# How a small helical protein meets the YbeY endoribonuclease

## The target and its site

The target is the endoribonuclease YbeY from Hyphomicrobium, a member of a conserved family of bacterial metal-dependent enzymes involved in ribosomal RNA maturation. Its sequence, which may be one domain of the protein, is:

Target: MSPVAPVTNAPPANGTDDAQADADPPISLDIDVVHEDGDWAAVAGADALVREAAAALAAELAPIEGEVCVALSSDAQVAELNGSYRGKPAPTNVLSFPAVPMLPVDGEPRFLGDIVLALETMRREAAELKLPVEHHMQHLAVHGILHLLGYDHETGEEAQVMESLEIRILARLGIPDPYAAAGELVENS

The site has two characters. One is greasy: a strand and loop run from V94 through P98, A99, V100, P101, M102 and L103 to V105, with F111 nearby. The other is polar and largely acidic: D30, D32, E67 and E108 offer negative charge, while H143, H147 and H153 gather near R86 and T92.

The binder is a 65-residue minibinder with three helices and a short C-terminal tail:

Starting design: MSEKYLKKMLKMIEELALEFYERVMRKTGDEEKVLKKVKIFMENAFEFFEENPVDEYLEKQDPLN

Predicted starting complex, target first:
């Protein structure tokens, strides 16, 4: 599948949207988790970790709706994908493939795209950064989904916006600010 | 519309429709209902690519990291 970059399905204005009605508005990201490659039994509750990360993201960005496919995969598959689409046949921790922004089918959520996680790189990075693998995985899932929503980090200003959202979303999951010390997340394009 | 463009558009629509089919089949398992939705999906995709040429998407689309 050759994904198409989103024609800005512009995210809601950043910031705490105070939905102060007596009932919360519907907040839903439909998550389809697919096991494509790699020994994901090594990460306890991987599917639930992804769903929790997506729920935290949806809560921070409410109102939001859409469907995301999360592929749990391997360095080998990600390197192949990276080589085919970006000309860089090397593994990276996560790839995002935004969906074509076409009219959704009635009764189905708008498909936002796919993210693909690389198991071995993710685990190696968590060990190097001395992070629980669960925290690092959820950060990568949040990072990948934000790309599907049109956030990027090509400039310093874009990076600050995206990182601020990541910090707030991860805080909902009880995960410390991954950017707080001199430690860096190892995320490669 | 040239035949070359039409072939590219139909190939893209086929790929998207098969992915849509698989996603909805995983959720419902009801092939008859899914196929009805696939028909609508293909109509929507066709309309989109009539207004948004496939070549422009293919030339500039890279996955993000």
């Amino acid at each position: 599948m050759s994904p198409v970059a989103p024609v800005t399905n512009a995210p809601p204005a950043n910031g705490t949207d105070d939905a102060q009605a007596d009932a919360d508005p519907p907040i839903s990201l439909d998550i389809d988790v697919v096991h494509e490659d790699g020994d994901w039994a090594a990460v306890a509750g991987a599917d639930a970790l992804v769903r929790e990360a997506a729920a935290a993201l949806a809560a921070e960005l409410a109102p939001i709706e859409g469907e995301v496919c999360v592929a749990l995969s391997s360095d080998a598959q990600v390197a192949e994908l990276n080589g085919s689409y970006r000309g860089k046949p090397a593994p990276t921790n996560v790839l995002s493939f935004p969906a074509v922004p076409m009219l959704p089918v009635d009764g189905e959520p708008r498909f936002l795209g796919d993210i693909v996680l690389a198991l071995e790189t993710m685990r190696r990075e968590a060990a190097e950064l001395k992070l629980p693998v669960e925290h690092h995985m959820q950060h990568l899932a949040v990072h990948g989904i934000l790309h599907l929503l049109g956030y990027d980090h090509e400039t310093g200003e874009e990076a600050q916006v995206m990182e601020s959202l990541e910090i707030r979303i991860l805080a909902r999951l009880g995960i410390p600010d991954p950017y707080a010390a001199a430690g860096e997340l190892v995320e490669n394009s | 519309m040239s035949e070359k463009y039409l072939k590219k558009m139909l190939k893209m629509i086929e790929e998207l429709a098969l992915e849509f089919y698989e996603r909805v089949m995983r959720k419902t398992g009801d092939e008859e209902k899914v196929l009805k939705k696939v028909k609508i999906f293909m109509e929507n995709a066709f309309e989109f690519f009539e207004e948004n040429p496939v070549d422009e998407y293919l030339e500039k689309q890279d996955p993000l990291n």

Helix 1 carries R23, R26 and K27, which pair with target acids, and L16 and F20, which rest on V100 and V105. Helix 2 lays F41, A45, F48 and F49 over the V100 to V105 loop. The tail, P63 to N65, runs past R86, S96 and the histidines.

Each round applies one or more replacements to the current lead, and a variant that ranks better becomes the new lead. Every contact and every verdict on binding here comes from computed structures; nothing has been measured in the laboratory.

## Helix 2 over the L103 loop

The first round makes one replacement in helix 2, N44R. The predicted effect is neutral, and the current lead stays. In the lead, the side chain of N44 hydrogen-bonds to the backbone of target L103 and rests against that residue. R44 keeps the contact with L103, moves its hydrogen bond to the backbone of P104 and adds a salt bridge with D106. Both side chains are polar enough to serve an exposed loop backbone, which probably explains why one can stand in for the other. The extra charge pair brings no visible gain.

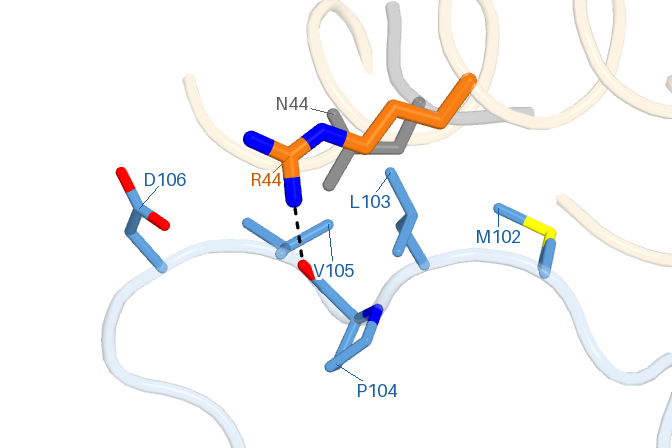
Close-up of N44R, with the old side chain in gray, the new one in orange and target residues M102, L103, P104, V105 and D106 in blue. In every panel, a dashed line is a polar contact in that particular model; the text follows the consensus of the predictions, so the two can differ.

The next round combines R26F in helix 1 with F41E in helix 2. This variant ranks far worse, and the lead is kept. R26 had formed a salt bridge with target D32, and F41 had sat against M102 and V105. The prediction no longer places the variant with confidence, so there are no new contacts to read. F41E puts a negative charge where the target offers greasy side chains, and R26F removes a positive charge facing an acid. Either could plausibly do harm, and the round cannot separate them.

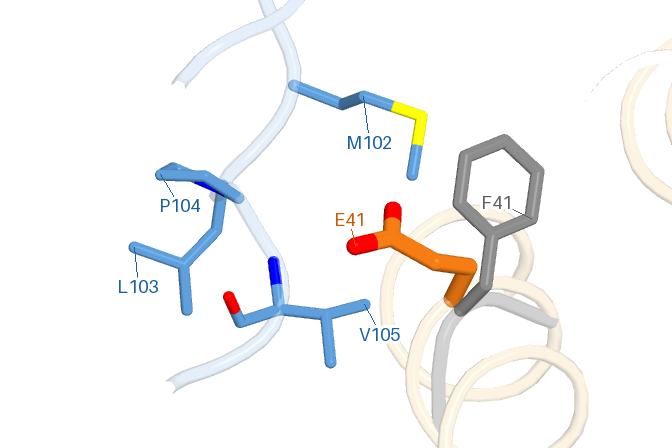
Close-up of F41E, laid onto the earlier design's pose, with target residues M102, L103, P104 and V105.

Position 41 changes again in the following round, as F41T, together with E15I in helix 1. The variant ranks about level with the lead, which remains in place. Residue 15 has no steady contact with the target as either glutamate or isoleucine. T41 only grazes M102 and V105, where the phenylalanine had rested firmly. The contacts do not explain why this loss costs so little. One inference is that a small, uncharged side chain is at least tolerable beside these two residues.

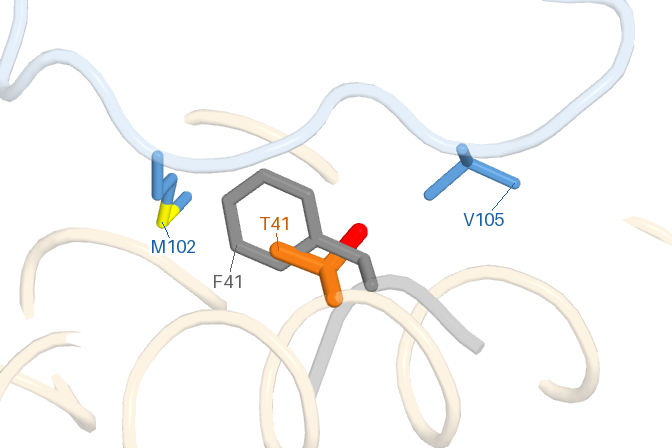
Close-up of F41T, with target residues M102 and V105.

## The charged face of helix 1

Three replacements come together here: F20P and K27S in helix 1, and L58Y in helix 3. The predicted effect is strongly negative, and the lead does not change. F20 had lain against V105 and E108, K27 had formed salt bridges with E67 and E108, and L58 had made no steady contact. No trustworthy placement remains for the variant. Proline fits poorly within a helix, so F20P may disturb helix 1 itself, though K27S also gives up a positive charge facing two acids. The shares of blame stay unknown.

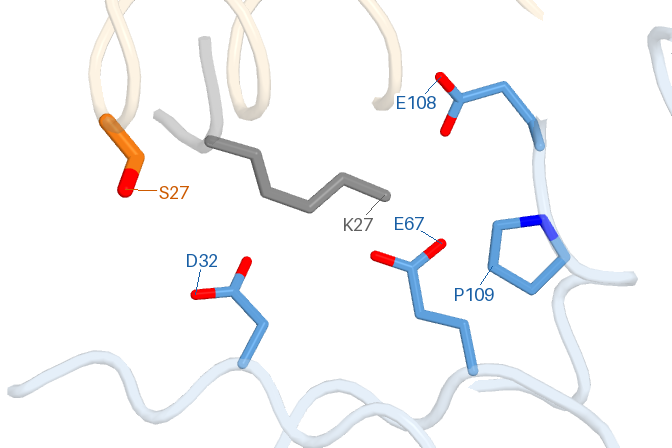
Close-up of K27S, laid onto the earlier design's pose, with target residues D32, E67, E108 and P109.

The next variant changes both arginines of the same helix, R23L and R26N. It ranks far worse and is set aside. R23 had paired with E67 while lying against F111, and R26 had paired with D32. Neither leucine nor asparagine carries a charge, so neither salt bridge can form. That is a likely reason for the loss of a confident placement, although the round does not show which arginine matters more.

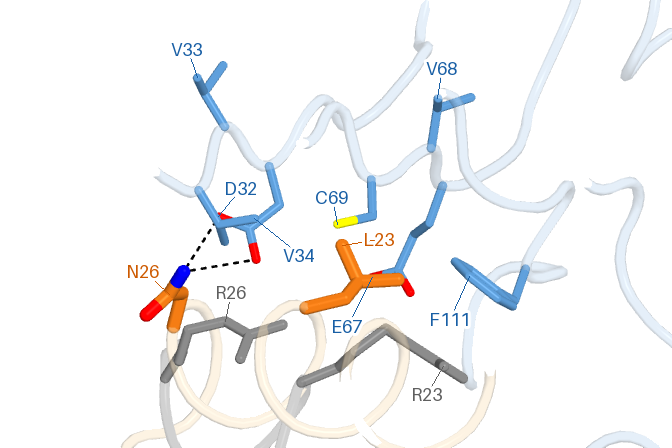
Close-up of R23L and R26N, with target residues D32, V33, V34, E67, V68, C69 and F111.

## The V100 ridge and the C-terminal tail

This round joins L16W in helix 1 with K37L and F48Y in helix 2. The outcome is a large step down in the ranking, and the lead stands. L16 had rested on V100, and F48 had covered V100, P101 and M102. K37 had touched V105 and E108 while holding a salt bridge with E108. The variant has no dependable modelled position. Leucine at 37 cannot pair with E108, which may be part of the cost, but the bulkier tryptophan and the added hydroxyl of tyrosine are not tested separately.

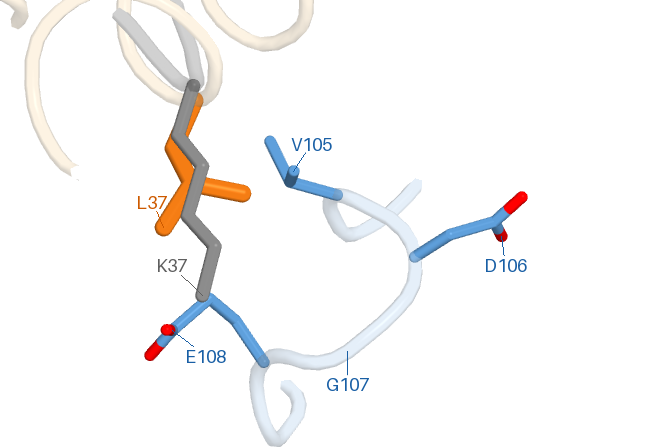
Close-up of K37L, laid onto the earlier design's pose, with target residues V105, D106, G107 and E108.

Next come L16T in helix 1 and P63S in the tail. The variant ranks worse, and nothing is carried forward. L16 loses its place on V100, and T16 finds no steady contact. P63 had leaned on Y85, R86 and F97 and had used its own backbone to hydrogen-bond to R86; S63 holds none of this. N44 also loses its contact with L103. Threonine and serine are smaller and more polar than the residues they replace, so they probably cover the greasy surface less well. The two effects remain tangled.

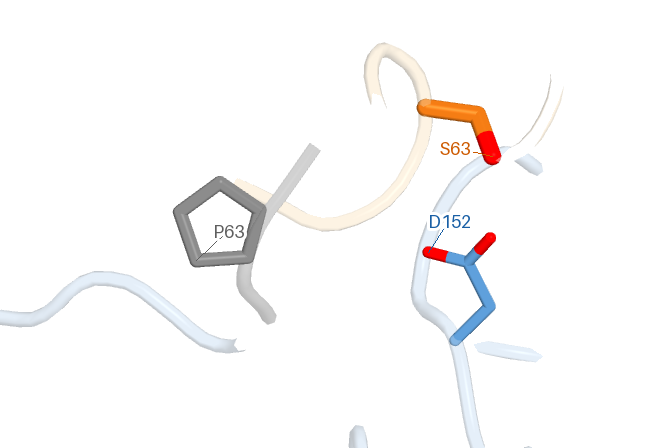
Close-up of P63S, with the old binder laid onto the new pose and target residue D152 shown.

A triple replacement follows: R23V in helix 1, with Y57I and Q61M in helix 3. It ranks far worse, leaving the lead untouched. R23 had held E67 and F111, Y57 had rested on P101, and Q61 had made no steady contact. No reliable pose is available for comparison. Valine cannot replace the arginine's charge opposite E67, a plausible cause, but the helix 3 changes cannot be cleared.

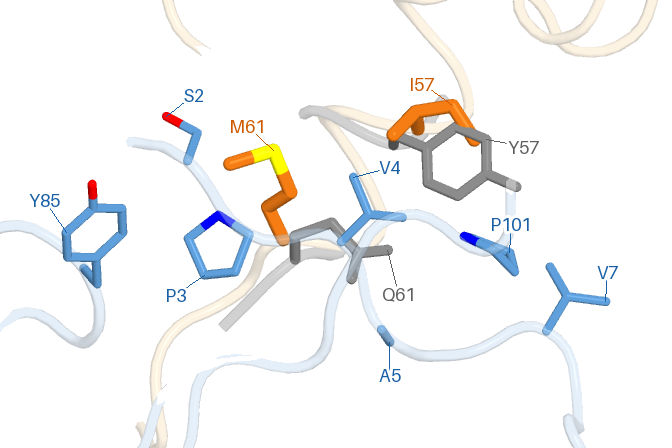
Close-up of Y57I and Q61M, laid onto the earlier design's pose, with target residues S2, P3, V4, A5, V7, Y85 and P101.

## Helix packing near M102 and V105

A single replacement in helix 2, A45L, is next. The predicted effect is negative, and the lead is retained. A45 sits on M102, and L45 does so too, reaching V100 as well. Yet N44 loses its contact with L103 and F49 loses its contact with V100. The larger side chain seems to gain its own contact at its neighbors' expense, which suggests that there is little spare room here.

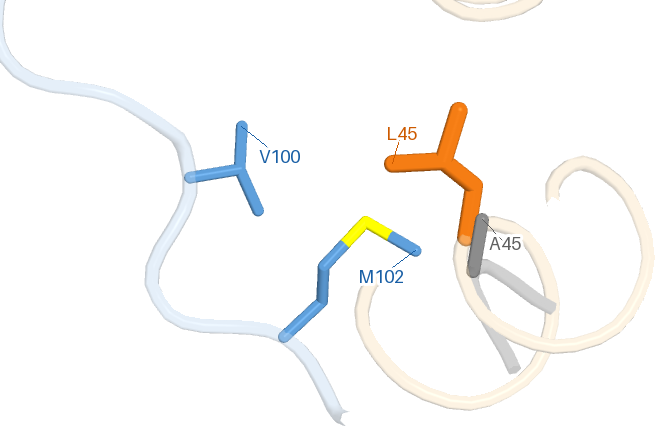
Close-up of A45L, with target residues V100 and M102.

In helix 1, F20N is tried alone. It ranks far worse and is not kept. The phenylalanine had lain against V105 and E108, and with asparagine the confident placement disappears. Because nothing else changes, the drop belongs to this position. A small polar side chain is probably a poor substitute for a broad aromatic one beside V105.

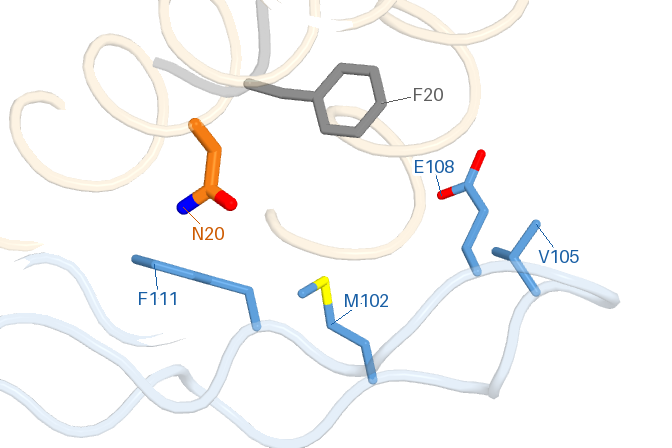
Close-up of F20N, with target residues M102, V105, E108 and F111.

## From the V100 loop to the histidines

This round pairs F48I in helix 2 with N65Y at the end of the tail. The variant ranks worse, and the lead holds. F48 had covered V100, P101 and M102, whereas I48 touches L103 instead. At 65, the backbone still hydrogen-bonds to H147 and H153, but tyrosine loses the side-chain hydrogen bond that asparagine made with T92. N44 gains a hydrogen bond to the backbone of P104, without rescuing the ranking. Isoleucine lacks the flat breadth of phenylalanine, which may leave the loop less well covered, but N65Y could share the cost.

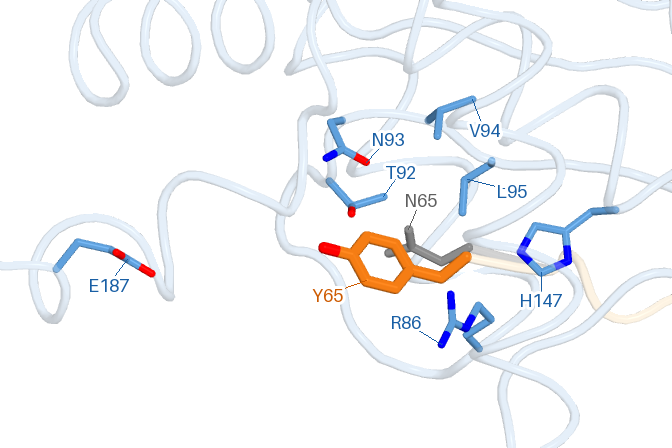
Close-up of N65Y, with target residues R86, T92, N93, V94, L95, H147 and E187.

The following variant carries V24Q in helix 1, Y57V in helix 3 and L64I in the tail. It ranks better, and all three replacements pass into the new lead. Where V24 had rested on E108, Q24 hydrogen-bonds to it. V57 only brushes V100, while Y57 had sat on P101. I64 keeps the backbone-to-backbone hydrogen bond with S96 and the contact with H147, and adds one with P98. The pose also shifts: R26 now lies along D32 and V34, while F20 loses its contact with E108. A polar glutamine plausibly suits an acid better than valine does, but the gain belongs to the set, not to any one member.

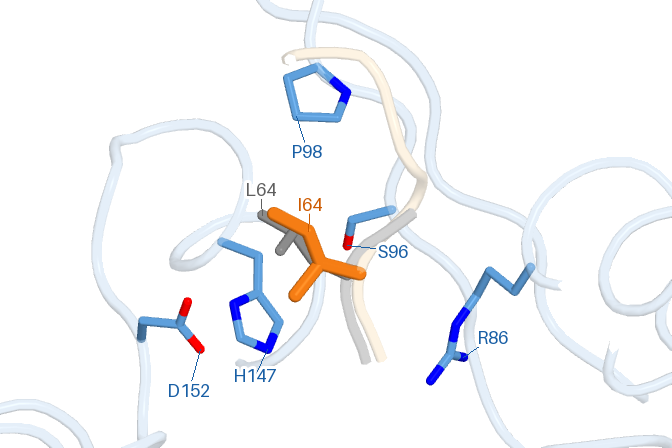
Close-up of L64I, with target residues R86, S96, P98, H147 and D152.

## The arginines of helix 1

R23F is now tested by itself on the new lead. It ranks far worse, so the arginine stays. R23 pairs with E67 and lies against F111, and the variant has no confident placement. Phenylalanine might be expected to suit F111, but it cannot answer the charge of E67. That missing charge is the likeliest reason, and here no other replacement clouds the result.

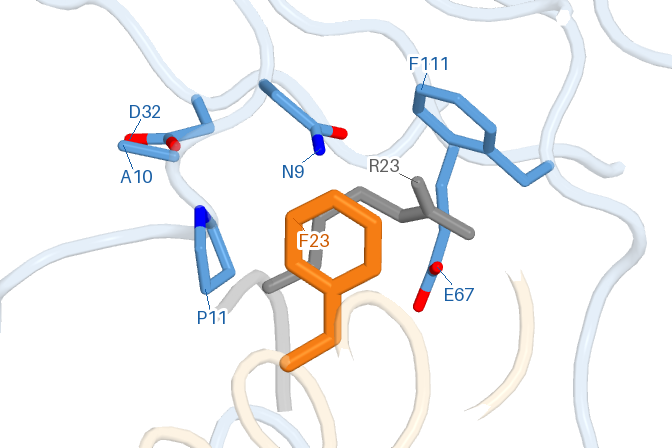
Close-up of R23F, with target residues N9, A10, P11, D32, E67 and F111.

R26Y, also alone, is the next replacement. The predicted effect is negative, and the lead is unchanged. R26 forms a salt bridge with D32 and rests on D32 and V34, while Y26 does little more than skim V33. Tyrosine is large but uncharged, so it probably cannot make up for the lost pairing with D32.

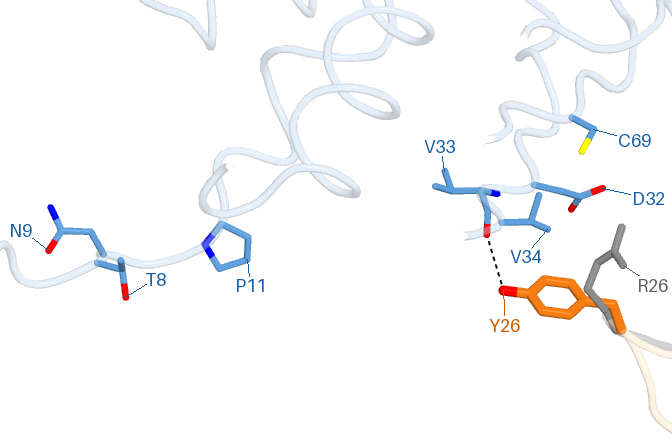
Close-up of R26Y, with target residues T8, N9, P11, D32, V33, V34 and C69.

## Helix 3 against P98 to V100

In helix 3, Q61L is made on its own. The predicted effect is positive, and the leucine joins the lead. Q61 had only skimmed P98, A99 and V100, whereas L61 settles firmly against all three. I64 gives up its contact with P98 in the process. A greasy side chain is a natural match for this greasy stretch, and since the replacement stands alone, the improvement can be assigned to it.

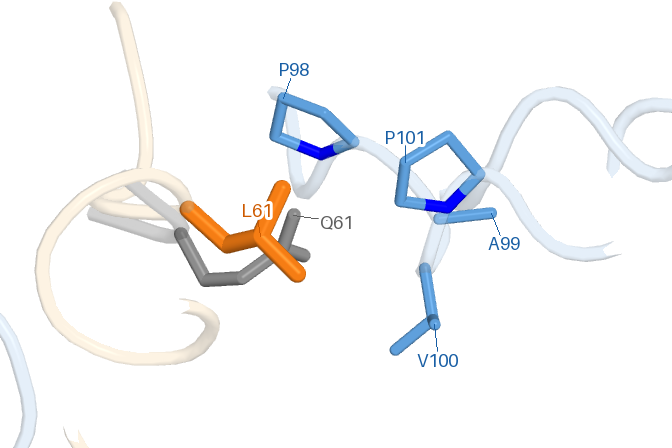
Close-up of Q61L, with target residues P98, A99, V100 and P101.

The next round brings E15K in helix 1 and D62K at the start of the tail. This variant ranks better, and both lysines enter the lead. K15, like E15, makes no steady contact. D62 had lightly touched S96 and P98, and K62 lightly touches only P98. N44 regains its contact with L103. These small shifts do not really explain the gain. Both replacements turn a negative charge into a positive one, which might favor approach to a site rich in acids, but that is a guess, and the two are not separated.

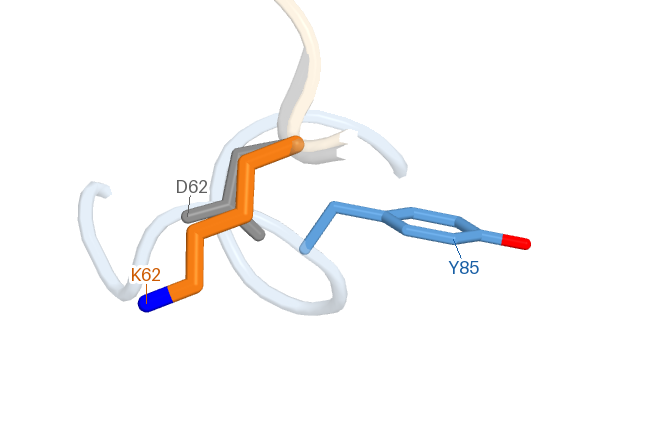
Close-up of D62K, with target residue Y85.

## The assembled interface

That variant is the best design overall. It ranks far better than the starting design, and its modelled interface is confident. It differs from the start by E15K, V24Q, Y57V, Q61L, D62K and L64I.

Final design: MSEKYLKKMLKMIEKLALEFYERQMRKTGDEEKVLKKVKIFMENAFEFFEENPVDEVLEKLKPIN

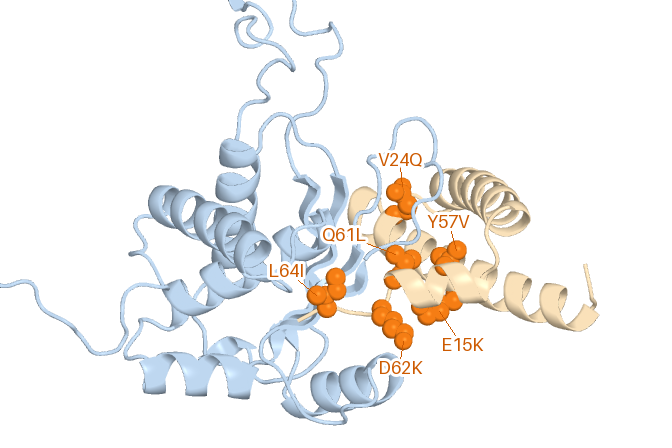
The whole final complex, with the target in pale blue, the binder in pale orange and the side chains that differ from the start as orange spheres.

## What this target wants from a binder

The predictions favor a binder that matches the site's two characters separately. Facing the acids, it needs positive charge. R23 opposite E67 is the clearest case: phenylalanine alone ranks far worse, and leucine and valine fail to help within combinations. R26 opposite D32 follows the same pattern, with tyrosine alone ranking worse. K27 and K37 also pair with acids, but their replacements were tried only in company, so their individual weight is less certain. Near E108, glutamine at 24 belongs to a favorable set.

Over the V100 to V105 loop, the predictions favor greasy side chains of the right size. F20 should stay aromatic rather than become asparagine. L61 suits P98, A99 and V100. A45 is best kept small, since leucine displaces its neighbors' contacts. L16 and F48 appear to matter, though every variant there came with other changes. F41 seems more forgiving: threonine is tolerated alongside E15I, while glutamate appears only in a variant that ranks far worse. At 44, asparagine and arginine both serve the loop backbone.

In the tail, P63 and N65 are prudently kept, and isoleucine at 64 preserves the backbone pairing with S96, though none of these is tested alone. What to avoid is uncharged residues in place of R23 or R26, small polar ones in place of F20, and extra bulk at 45. Lysines at 15 and 62 are favored as a pair, for reasons the contacts leave open.